# Reshaping a minibinder against TrmB

An aspartate on a loop is the most distinctive residue of this site on TrmB, a transcriptional regulator from Halobacteriales. Its charge sits beside a largely nonpolar surface of strands and helix. All structures and binding outcomes here are computed predictions rather than measurements.

Target sequence: MAHRRAARPRTARTRTGPAATPGPNRARTTVGRRETMTDDGEAEAVEALQRLGLSKYEAGVFVALERLGTGTARDVDRMTDVPRSQVYGAAENLEERGLVEVQQSNPIQYRAVPLEEARETLAERFEREQDRAFDYLERARDGADHKDEHQEGVWTVHGRDNVSSRIRQIVADAEQSVLYAGGTELLDEEVAATLRERADEIGVWVCSATVDDPELVEAFADSAVTLAPFPDDPTADGAGRLLAVDGHTVLLSVLGGEELPGIRTETAIWSADTGIATVLLELLRSHVVDDIEAEL

Starting binder: MKINKDMTAEEFEEILLEKAEELKENDENVNIEELLKFAIELIDSGANIWAALTGIFYAIRRFFKEEEEEERERER

Backbone model:
């Protein structure tokens, strides 16, 4: 066993230190590359805060104050791209939002609230705005004629997380039976937990060509979920997941190109009480074991 | 025909599209359910079910995209 290499510096070992990218501005055309983890991470944090409703200046000032703890407007100006004339306004807006407090001193100092408090403040503000919007939308929906509820439809869902969320919602509303199939790598913990919970009340089958897969067995070992055979492995490139619920609802997905390194996009269609759903359920019925067939 | 477990999703989709063209030549009101029932027959003949499901997904998507385009042309 050779452990002599634990701290051996190599040319590719770019942990910290100024040597990581201090040389010429090689290939960096914009700020926020990966010269330092602080610069790249800061830009991402600022952008995320903007998507949460802060202006660019407000986000930059808030991040600077969280890093400083307490600081004057001059201290913030030295740390950010925010023009000095704008720092005071951004700090006042952050104070009004409850994200920044003023320390009575000479000069006046600003302090970002503790991170846990800031997180809660942003969440509560988001929830209030969401309630305001949906209170109106619910009233508008109640006062309008609905489209024909009997209209057949095939609905499309884009995104891995969105597909999982739709699966969980369909499974949560199931009344009699659930059949889930797909590669183990597509089965996230939230979907697995939902399947385990529902199995206490209804028939839940997770189907695989490899029912003895240790990951699959471990995921459902302490639950009422039944692992059942499925005729084939999802070896086709781009195969996604399949869900059948209550003998009238089907979801089918495929994998597309990578959205992030190592993460392929997923797109699903789903349909309930339609001719398409009926035919897809007929297909499943002819290819599952007898005790599942009766539930479909 | 070469219906077996080695058929790819792309090959399955192509067979479905050819069937859809054949059905249109005989009846312009081909619906997706008839095409899917044909797909079931292919799977019963030995196709890999995941390859078939993937091909079916794309056939359904293609079918609705083509209906959208035909509707736009009638509105012109």
């Amino acid at each position: 066993m050779a452990h002599r290499r634990a701290a051996r510096p190599r040319t590719a070992r770019t942990r910290t230190g100024p040597a990581a990218t201090p040389g010429p501005n090689r290939a960096r055309t914009t700020v926020g590359r990966r010269e330092t983890m602080t610069d790249d991470g800061e830009a991402e944090a600022v952008e995320a805060l903007q998507r949460l409703g802060l202006s660019k200046y407000e986000a930059g000032v808030f991040v600077a104050l969280e890093r400083l703890g307490t600081g004057t407007a001059r201290d913030v100006d030295r740390m950010t791209d925010v023009p000095r004339s704008q720092v005071y306004g951004a700090a006042e807006n952050l104070e009004e939002r409850g994200l920044v407090e003023v320390q009575q001193s000479n000069p006046i100092q600003y302090r970002a609230v503790p991170l846990e408090e800031a997180r809660e403040t942003l969440a509560e503000r988001f929830e209030r705005e969401q309630d305001r919007a949906f209170d109106y939308l619910e009233r508008a929906r109640d006062g309008a004629d609905h489209k024909d509820e009997h209209q057949e439809g095939v609905w499309t869902v884009h995104g891995r997380d969105n597909v999982s969320s739709r699966i969980r919602q369909i499974v949560a509303d199931a009344e009699q039976s659930v059949l889930y199939a797909g590669g183990t790598e597509l089965l996230d913990e939230e979907v697995a937990a939902t399947l385990r919970e529902r199995a206490d009340e209804i028939g839940v089958w997770v189907c695989s060509a490899t029912v003895d897969d240790p990951e699959l067995v471990e995921a459902f070992a302490d639950s009422a979920v039944t692992l059942a055979p499925f005729p084939d492995d999802p070896t086709a490139d781009g195969a996604g997941r399949l869900l059948a619920v209550d003998g009238h609802t089907v979801l089918l997905s495929v994998l597309g190109g990578e959205e992030l390194p190592g993460i392929r996009t997923e797109t699903a269609i789903w349909s309930a009480d339609t001719g398409i759903a009926t035919v897809l359920l007929e297909l499943l019925r002819s290819h599952v074991v007898d005790d599942i067939e009766a539930e479909l | 025909m070469k219906i077996n477990k080695d058929m790819t999703a792309e090959e399955f989709e192509e067979i479905l599209l050819e069937k859809a063209e054949e059905l249109k030549e005989n009846d312009e009101n081909v619906n997706i359910e008839e095409l899917l029932k044909f797909a079931i027959e292919l799977i019963d003949s030995g196709a890999n079910i995941w390859a078939a499901l993937t091909g079916i997904f794309y056939a359904i998507r293609r079918f609705f995209k083509e209906e959208e385009e035909e509707e736009r042309e009638r509105e012109r």

The binder has 76 residues, so every higher number belongs to the target. Its helix 2 lies along the target helix bearing V279 and L283, while helix 3 runs from the aspartate, D232, across the strands. Each step modifies the baseline, the best design so far. Changes arrive in groups, so their individual effects can only be inferred.

## Step 1: L36R, I49L, W50Y, Y58R

The binder's L36 touches target I276 and V279, and Y58 touches V254. I49 and W50 both hydrogen-bond to D232 and pack against F230. The variant's affinity probably sinks far below the baseline's. No reliable pose emerges, though two arginines at nonpolar contacts and a smaller ring at position 50 are plausible liabilities.

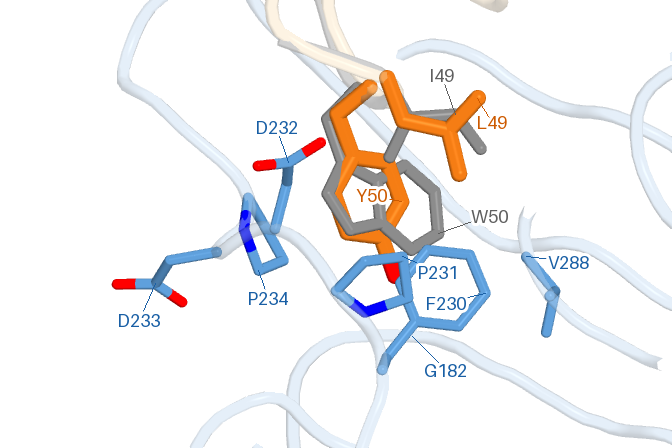
W50Y and I49L near target F230, D232 and P234, with old side chains gray, new ones orange and target residues blue. Each close-up shows one of several predicted models, with close polar atoms joined by dashes; the text counts only contacts that most of the models share.

## Step 2: E33K, I40K, N48S, Y58R

E33 rests on target G275 and V279, I40 on V279 and L283, N48 on D232, and Y58 on V254. This binder should bind much less avidly than the baseline. S48 and R58 find hydrogen bonds, but both lysines leave V279 and R58 leaves V254. Polar bonds apparently cannot repay the lost nonpolar packing.

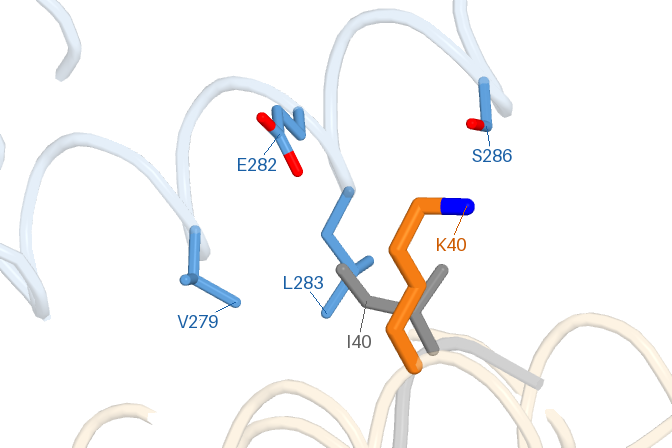
I40K beside target V279, E282 and L283.

## Step 3: K37Y, I43V, F57H, R61M

K37 touches target V279, and I43 touches L283 and H287. F57 lies across the strands at L252, V254 and I269, while R61 has no lasting partner. Predicted binding comes out stronger, and all four changes enter the baseline. Y37 and V43 keep their predecessors' partners, and H57 keeps most. M61 adds packing on T156 and I269, where a flexible, uncharged chain may fit better than arginine.

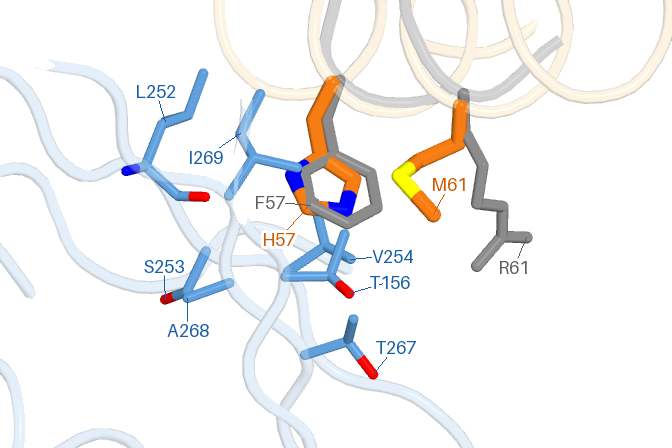
F57H and R61M against target T156, L252, V254 and I269.

## Step 4: N48Q, I56E, M61Q, F64Y

N48 hydrogen-bonds to the target's D233 backbone, I56 touches L280, M61 meets T156 and I269, and F64 covers V154 and I276. The modelled complex shows severely impaired binding and has no dependable arrangement. Three nonpolar contacts become more polar, and burying glutamate against L280 could be especially costly.

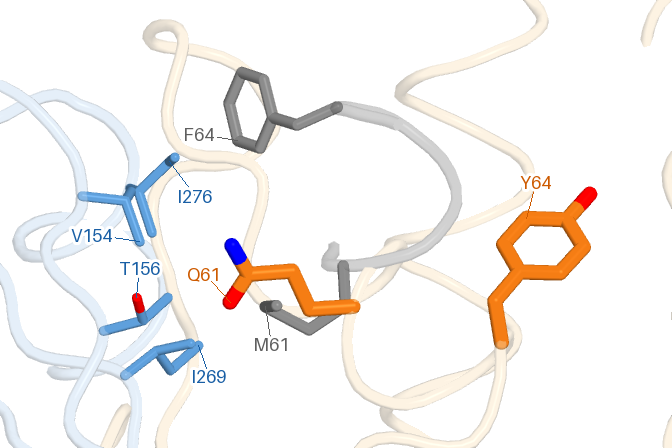
F64Y and M61Q, overlaid on the baseline pose, near target V154, T156, I269 and I276.

## Step 5: K5R, Y37L, I49F, W50M

K5 forms a salt bridge with target D232, Y37 touches V279, and I49 meets F230 and D232. W50 spans A181, G182, L242 and the D232 loop. The predicted consequence for complex formation is a loss. L37 keeps V279 and F49 reaches L283, L284 and H287, but M50 retains only F230 and the salt bridge disappears. Methionine probably cannot replace tryptophan's broad, hydrogen-bonding ring.

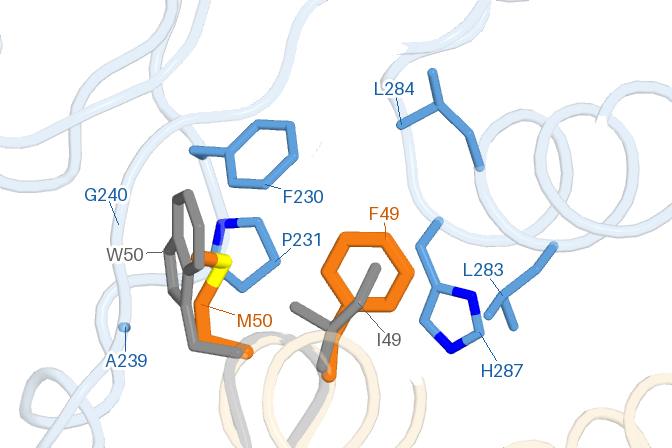
W50M and I49F near target F230, L283, L284 and H287.

## Step 6: V43L, D44Q, T54H

V43 packs against target L283 and H287, D44 hydrogen-bonds to H287, and T54 touches V254. These changes are predicted to render the binder far less potent at binding. L43 keeps its partners and H54 adds G238, but Q44 disengages, and N48 loses its bond to D233. The missing bonds may contribute, although the contacts do not fully explain so large a drop.

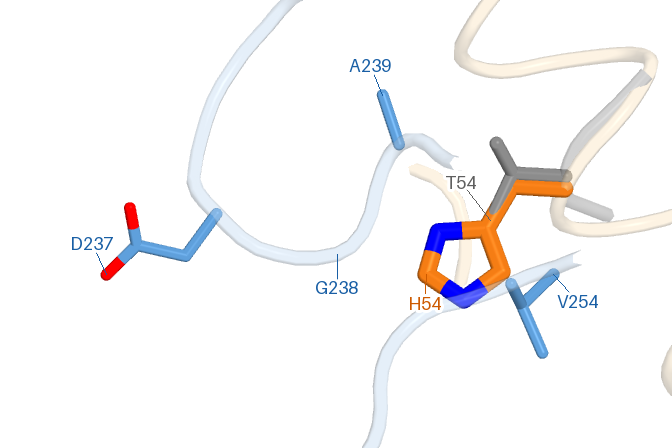
T54H beside target G238 and V254.

## Step 7: M7N, I49K, Y58L, F64V

M7 has no stable target contact. I49 meets F230 and D232, Y58 meets V254, and F64 covers V154 and I276. Affinity probably falls well below the baseline's. K49 gains a salt bridge to D232 but abandons F230, L58 only grazes V254, and V64 loses contact. The charge pair seems poor compensation for uncovering three nonpolar patches.

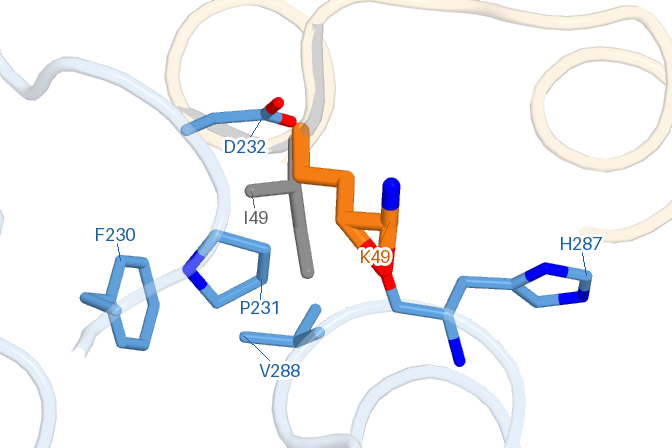
I49K near target F230, D232, H287 and V288.

## Step 8: I32Y, I40L, W50L

I32 touches target I276, I40 spans V279, E282 and L283, and W50 lies against the D232 loop. The variant should bind far less avidly. Y32 keeps I276, but L40 leaves V279, and L50 gives up A181, G182, L242 and the hydrogen bond. As with methionine, a greasy side chain alone seems insufficient at position 50.

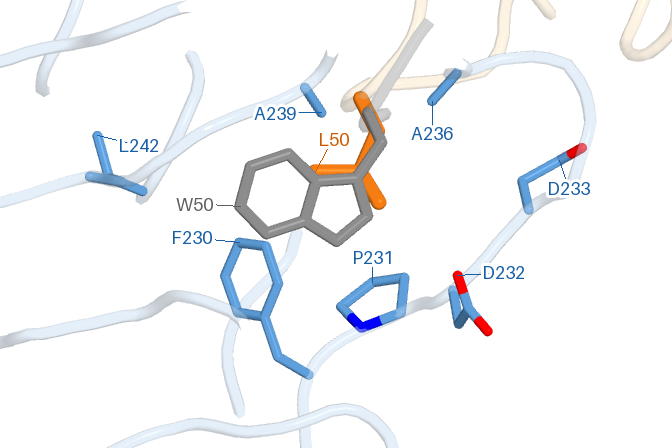
W50L near target F230, D232, A236 and L242.

## Step 9: Y37W, A47Y, W50E, H57F

Y37 rests on target V279, A47 brushes D232, W50 bonds to that residue's backbone, and H57 covers the strands around V254. Computed binding comes out much weaker, with no trustworthy pose. W50E is a likely contributor, since it removes the ring and puts negative charge beside D232 and D233.

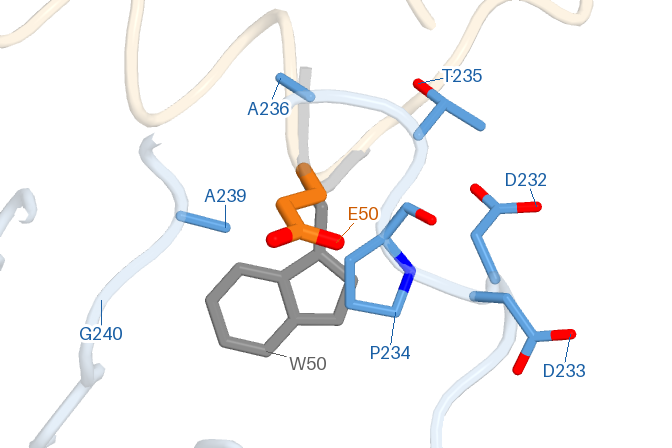
W50E, overlaid on the baseline pose, beside target D232, D233 and P234.

## Step 10: N48A, I49T, L53A

N48 and I49 hold the target's D232 loop, and L53 packs against L252. The predicted complex shows greatly impaired binding. A48 detaches, T49 keeps F230 but exchanges D232 for H287, and K5 loses its salt bridge. A53 still meets L252, so a looser grip on the loop and thinner packing may both matter.

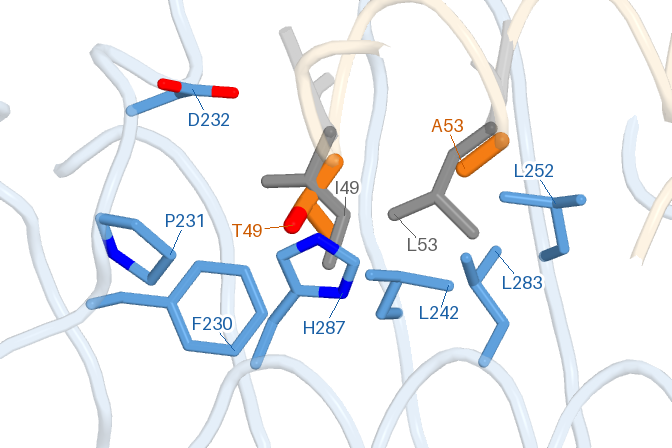
I49T and L53A near target F230, D232, L252 and H287.

## Step 11: N29S, L36A, Y37E, I40K

N29 makes no persistent target contact, whereas L36, Y37 and I40 surround V279. The expected effect on complex formation is a loss. A36 keeps its partners with less bulk, K40 leaves V279, and E37 sits close to the like-charged E282. Repulsion and reduced nonpolar cover could each weaken this side of the interface.

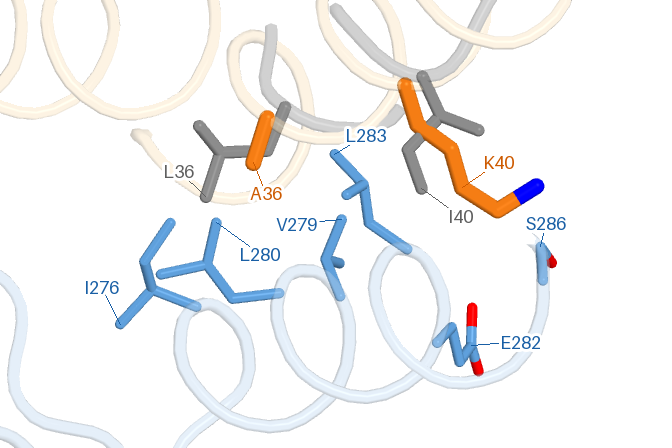
I40K and L36A against target I276, V279, E282 and L283.

## Step 12: E33R, Y37N, Y58L

E33 touches target G275 and V279, while Y37 and Y58 cover V279 and V254, respectively. These changes may render the modelled binder less potent at binding. R33 keeps only G275, and N37 and L58 scarcely reach their valines. The tyrosines probably offer reach and surface that shorter residues lack.

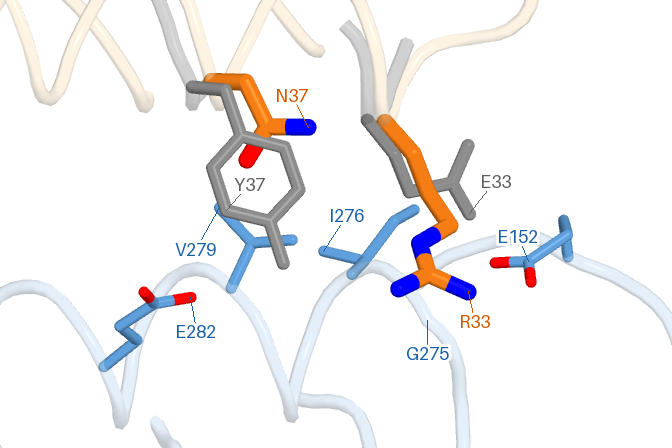
E33R and Y37N near target G275, V279 and E282.

## Step 13: I40K, V43R, N48T, F64L

I40 and V43 flank target L283, N48 bonds to D233, and F64 covers V154 and I276. Affinity probably slips below the baseline's. R43 gains a hydrogen bond to H287, but K40 leaves V279, L64 leaves I276, and both the D233 bond and the K5 salt bridge vanish. These scattered losses appear to outweigh the new bond.

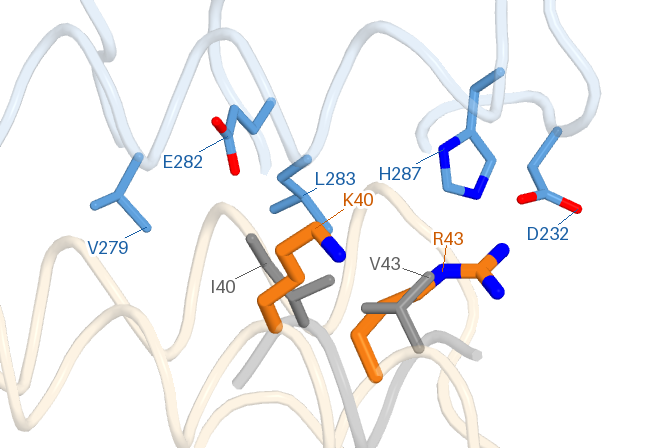
V43R and I40K near target E282, L283 and H287.

## Step 14: E13F, I40Y, E67R

I40 packs against target V279, E282 and L283, while E13 and E67 have no regular partners. This binder should bind more avidly, and all three changes join the baseline. Y40 gives up V279, as lysine and leucine did, but extends to S286 and hydrogen-bonds to it. That added reach is the likeliest explanation, though F13 and R67, still out of contact, could act indirectly.

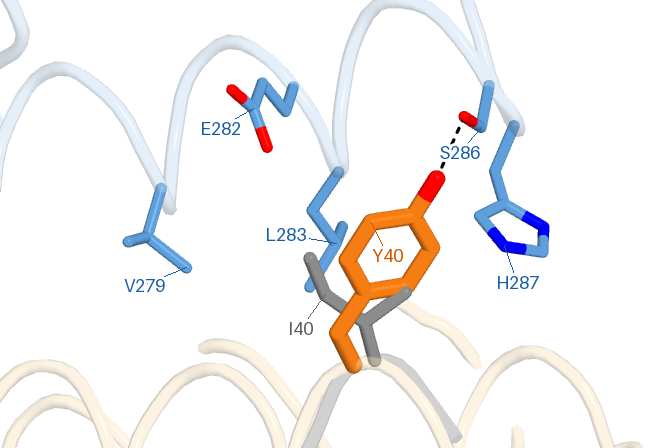
I40Y beside target E282, L283 and S286.

## Step 15: E33R, Y37K, A47L

E33 touches target G275, Y37 packs on V279 and now hydrogen-bonds to E282, and A47 grazes D232. Predicted binding comes out weaker. R33 reaches E152, and L47 adds little. K37 keeps V279 without bonding to E282, and Y40 loses its bond to S286, suggesting that the two tyrosines may work as a pair.

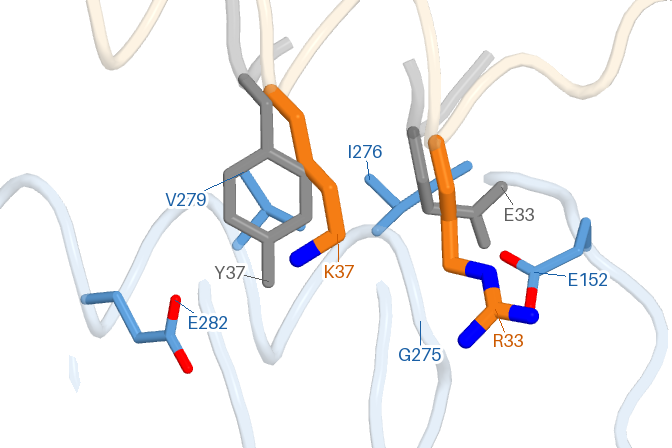
E33R and Y37K near target E152, G275, V279 and E282.

## Step 16: T54A, I60S, M61Q, R67S

T54 meets target G238 and V254, I60 meets V154 and I269, and M61 meets T156 and I269. R67 has no steady partner. The computed complex shows sharply impaired binding. Q61 keeps I269 and hydrogen-bonds to T156, but A54 and S60 make only glancing contacts. The smaller side chains probably leave the strands underpacked.

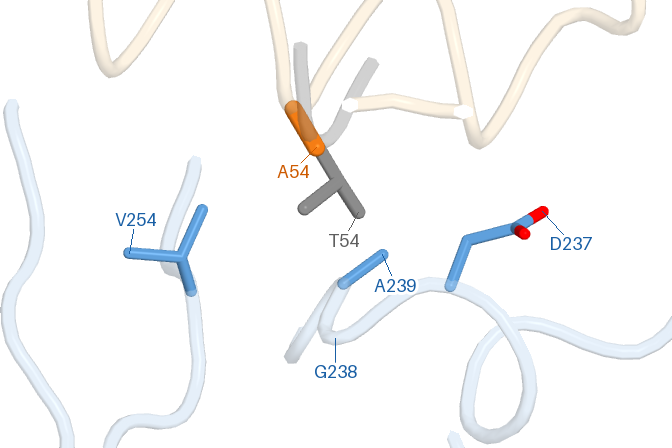
T54A beside target D237, G238 and V254.

## The resulting design

The best design is that of step 14, combining K37Y, I43V, F57H and R61M with E13F, I40Y and E67R. Its interface is confidently modelled, and it is predicted to bind better than the start.

Final binder: MKINKDMTAEEFFEILLEKAEELKENDENVNIEELLYFAYELVDSGANIWAALTGIHYAIMRFFKEREEEERERER

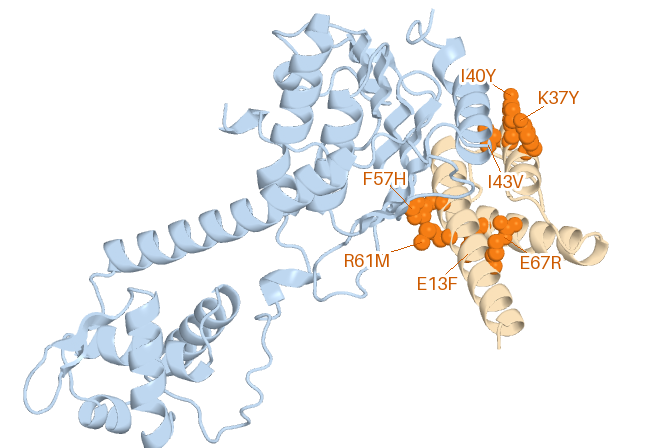
The final complex, with the target pale blue, the binder pale orange and side chains that differ from the start as orange spheres.

## What the target asks of a binder

At the target's D232 loop, the predictions favor binder W50 for its broad ring and hydrogen bond, I49 for packing on F230, and N48 and K5 as polar partners. Every variant replacing I49 or W50 fares worse, although always alongside other changes.

Across the target's strands, they favor substantial, uncharged side chains: L53 on L252, T54 and Y58 on V254, and H57, I60 and M61 around I269. Along the target's helix, they favor nonpolar L36, I56 and F64 against I276 or L280, with V43 and D44 at H287. Tyrosines at binder positions 37 and 40 combine packing with hydrogen bonds to E282 and S286.

The predictions argue against shrinking the large contact residues, placing acids beside the target's D232 or E282, and trading nonpolar cover for an isolated salt bridge or hydrogen bond.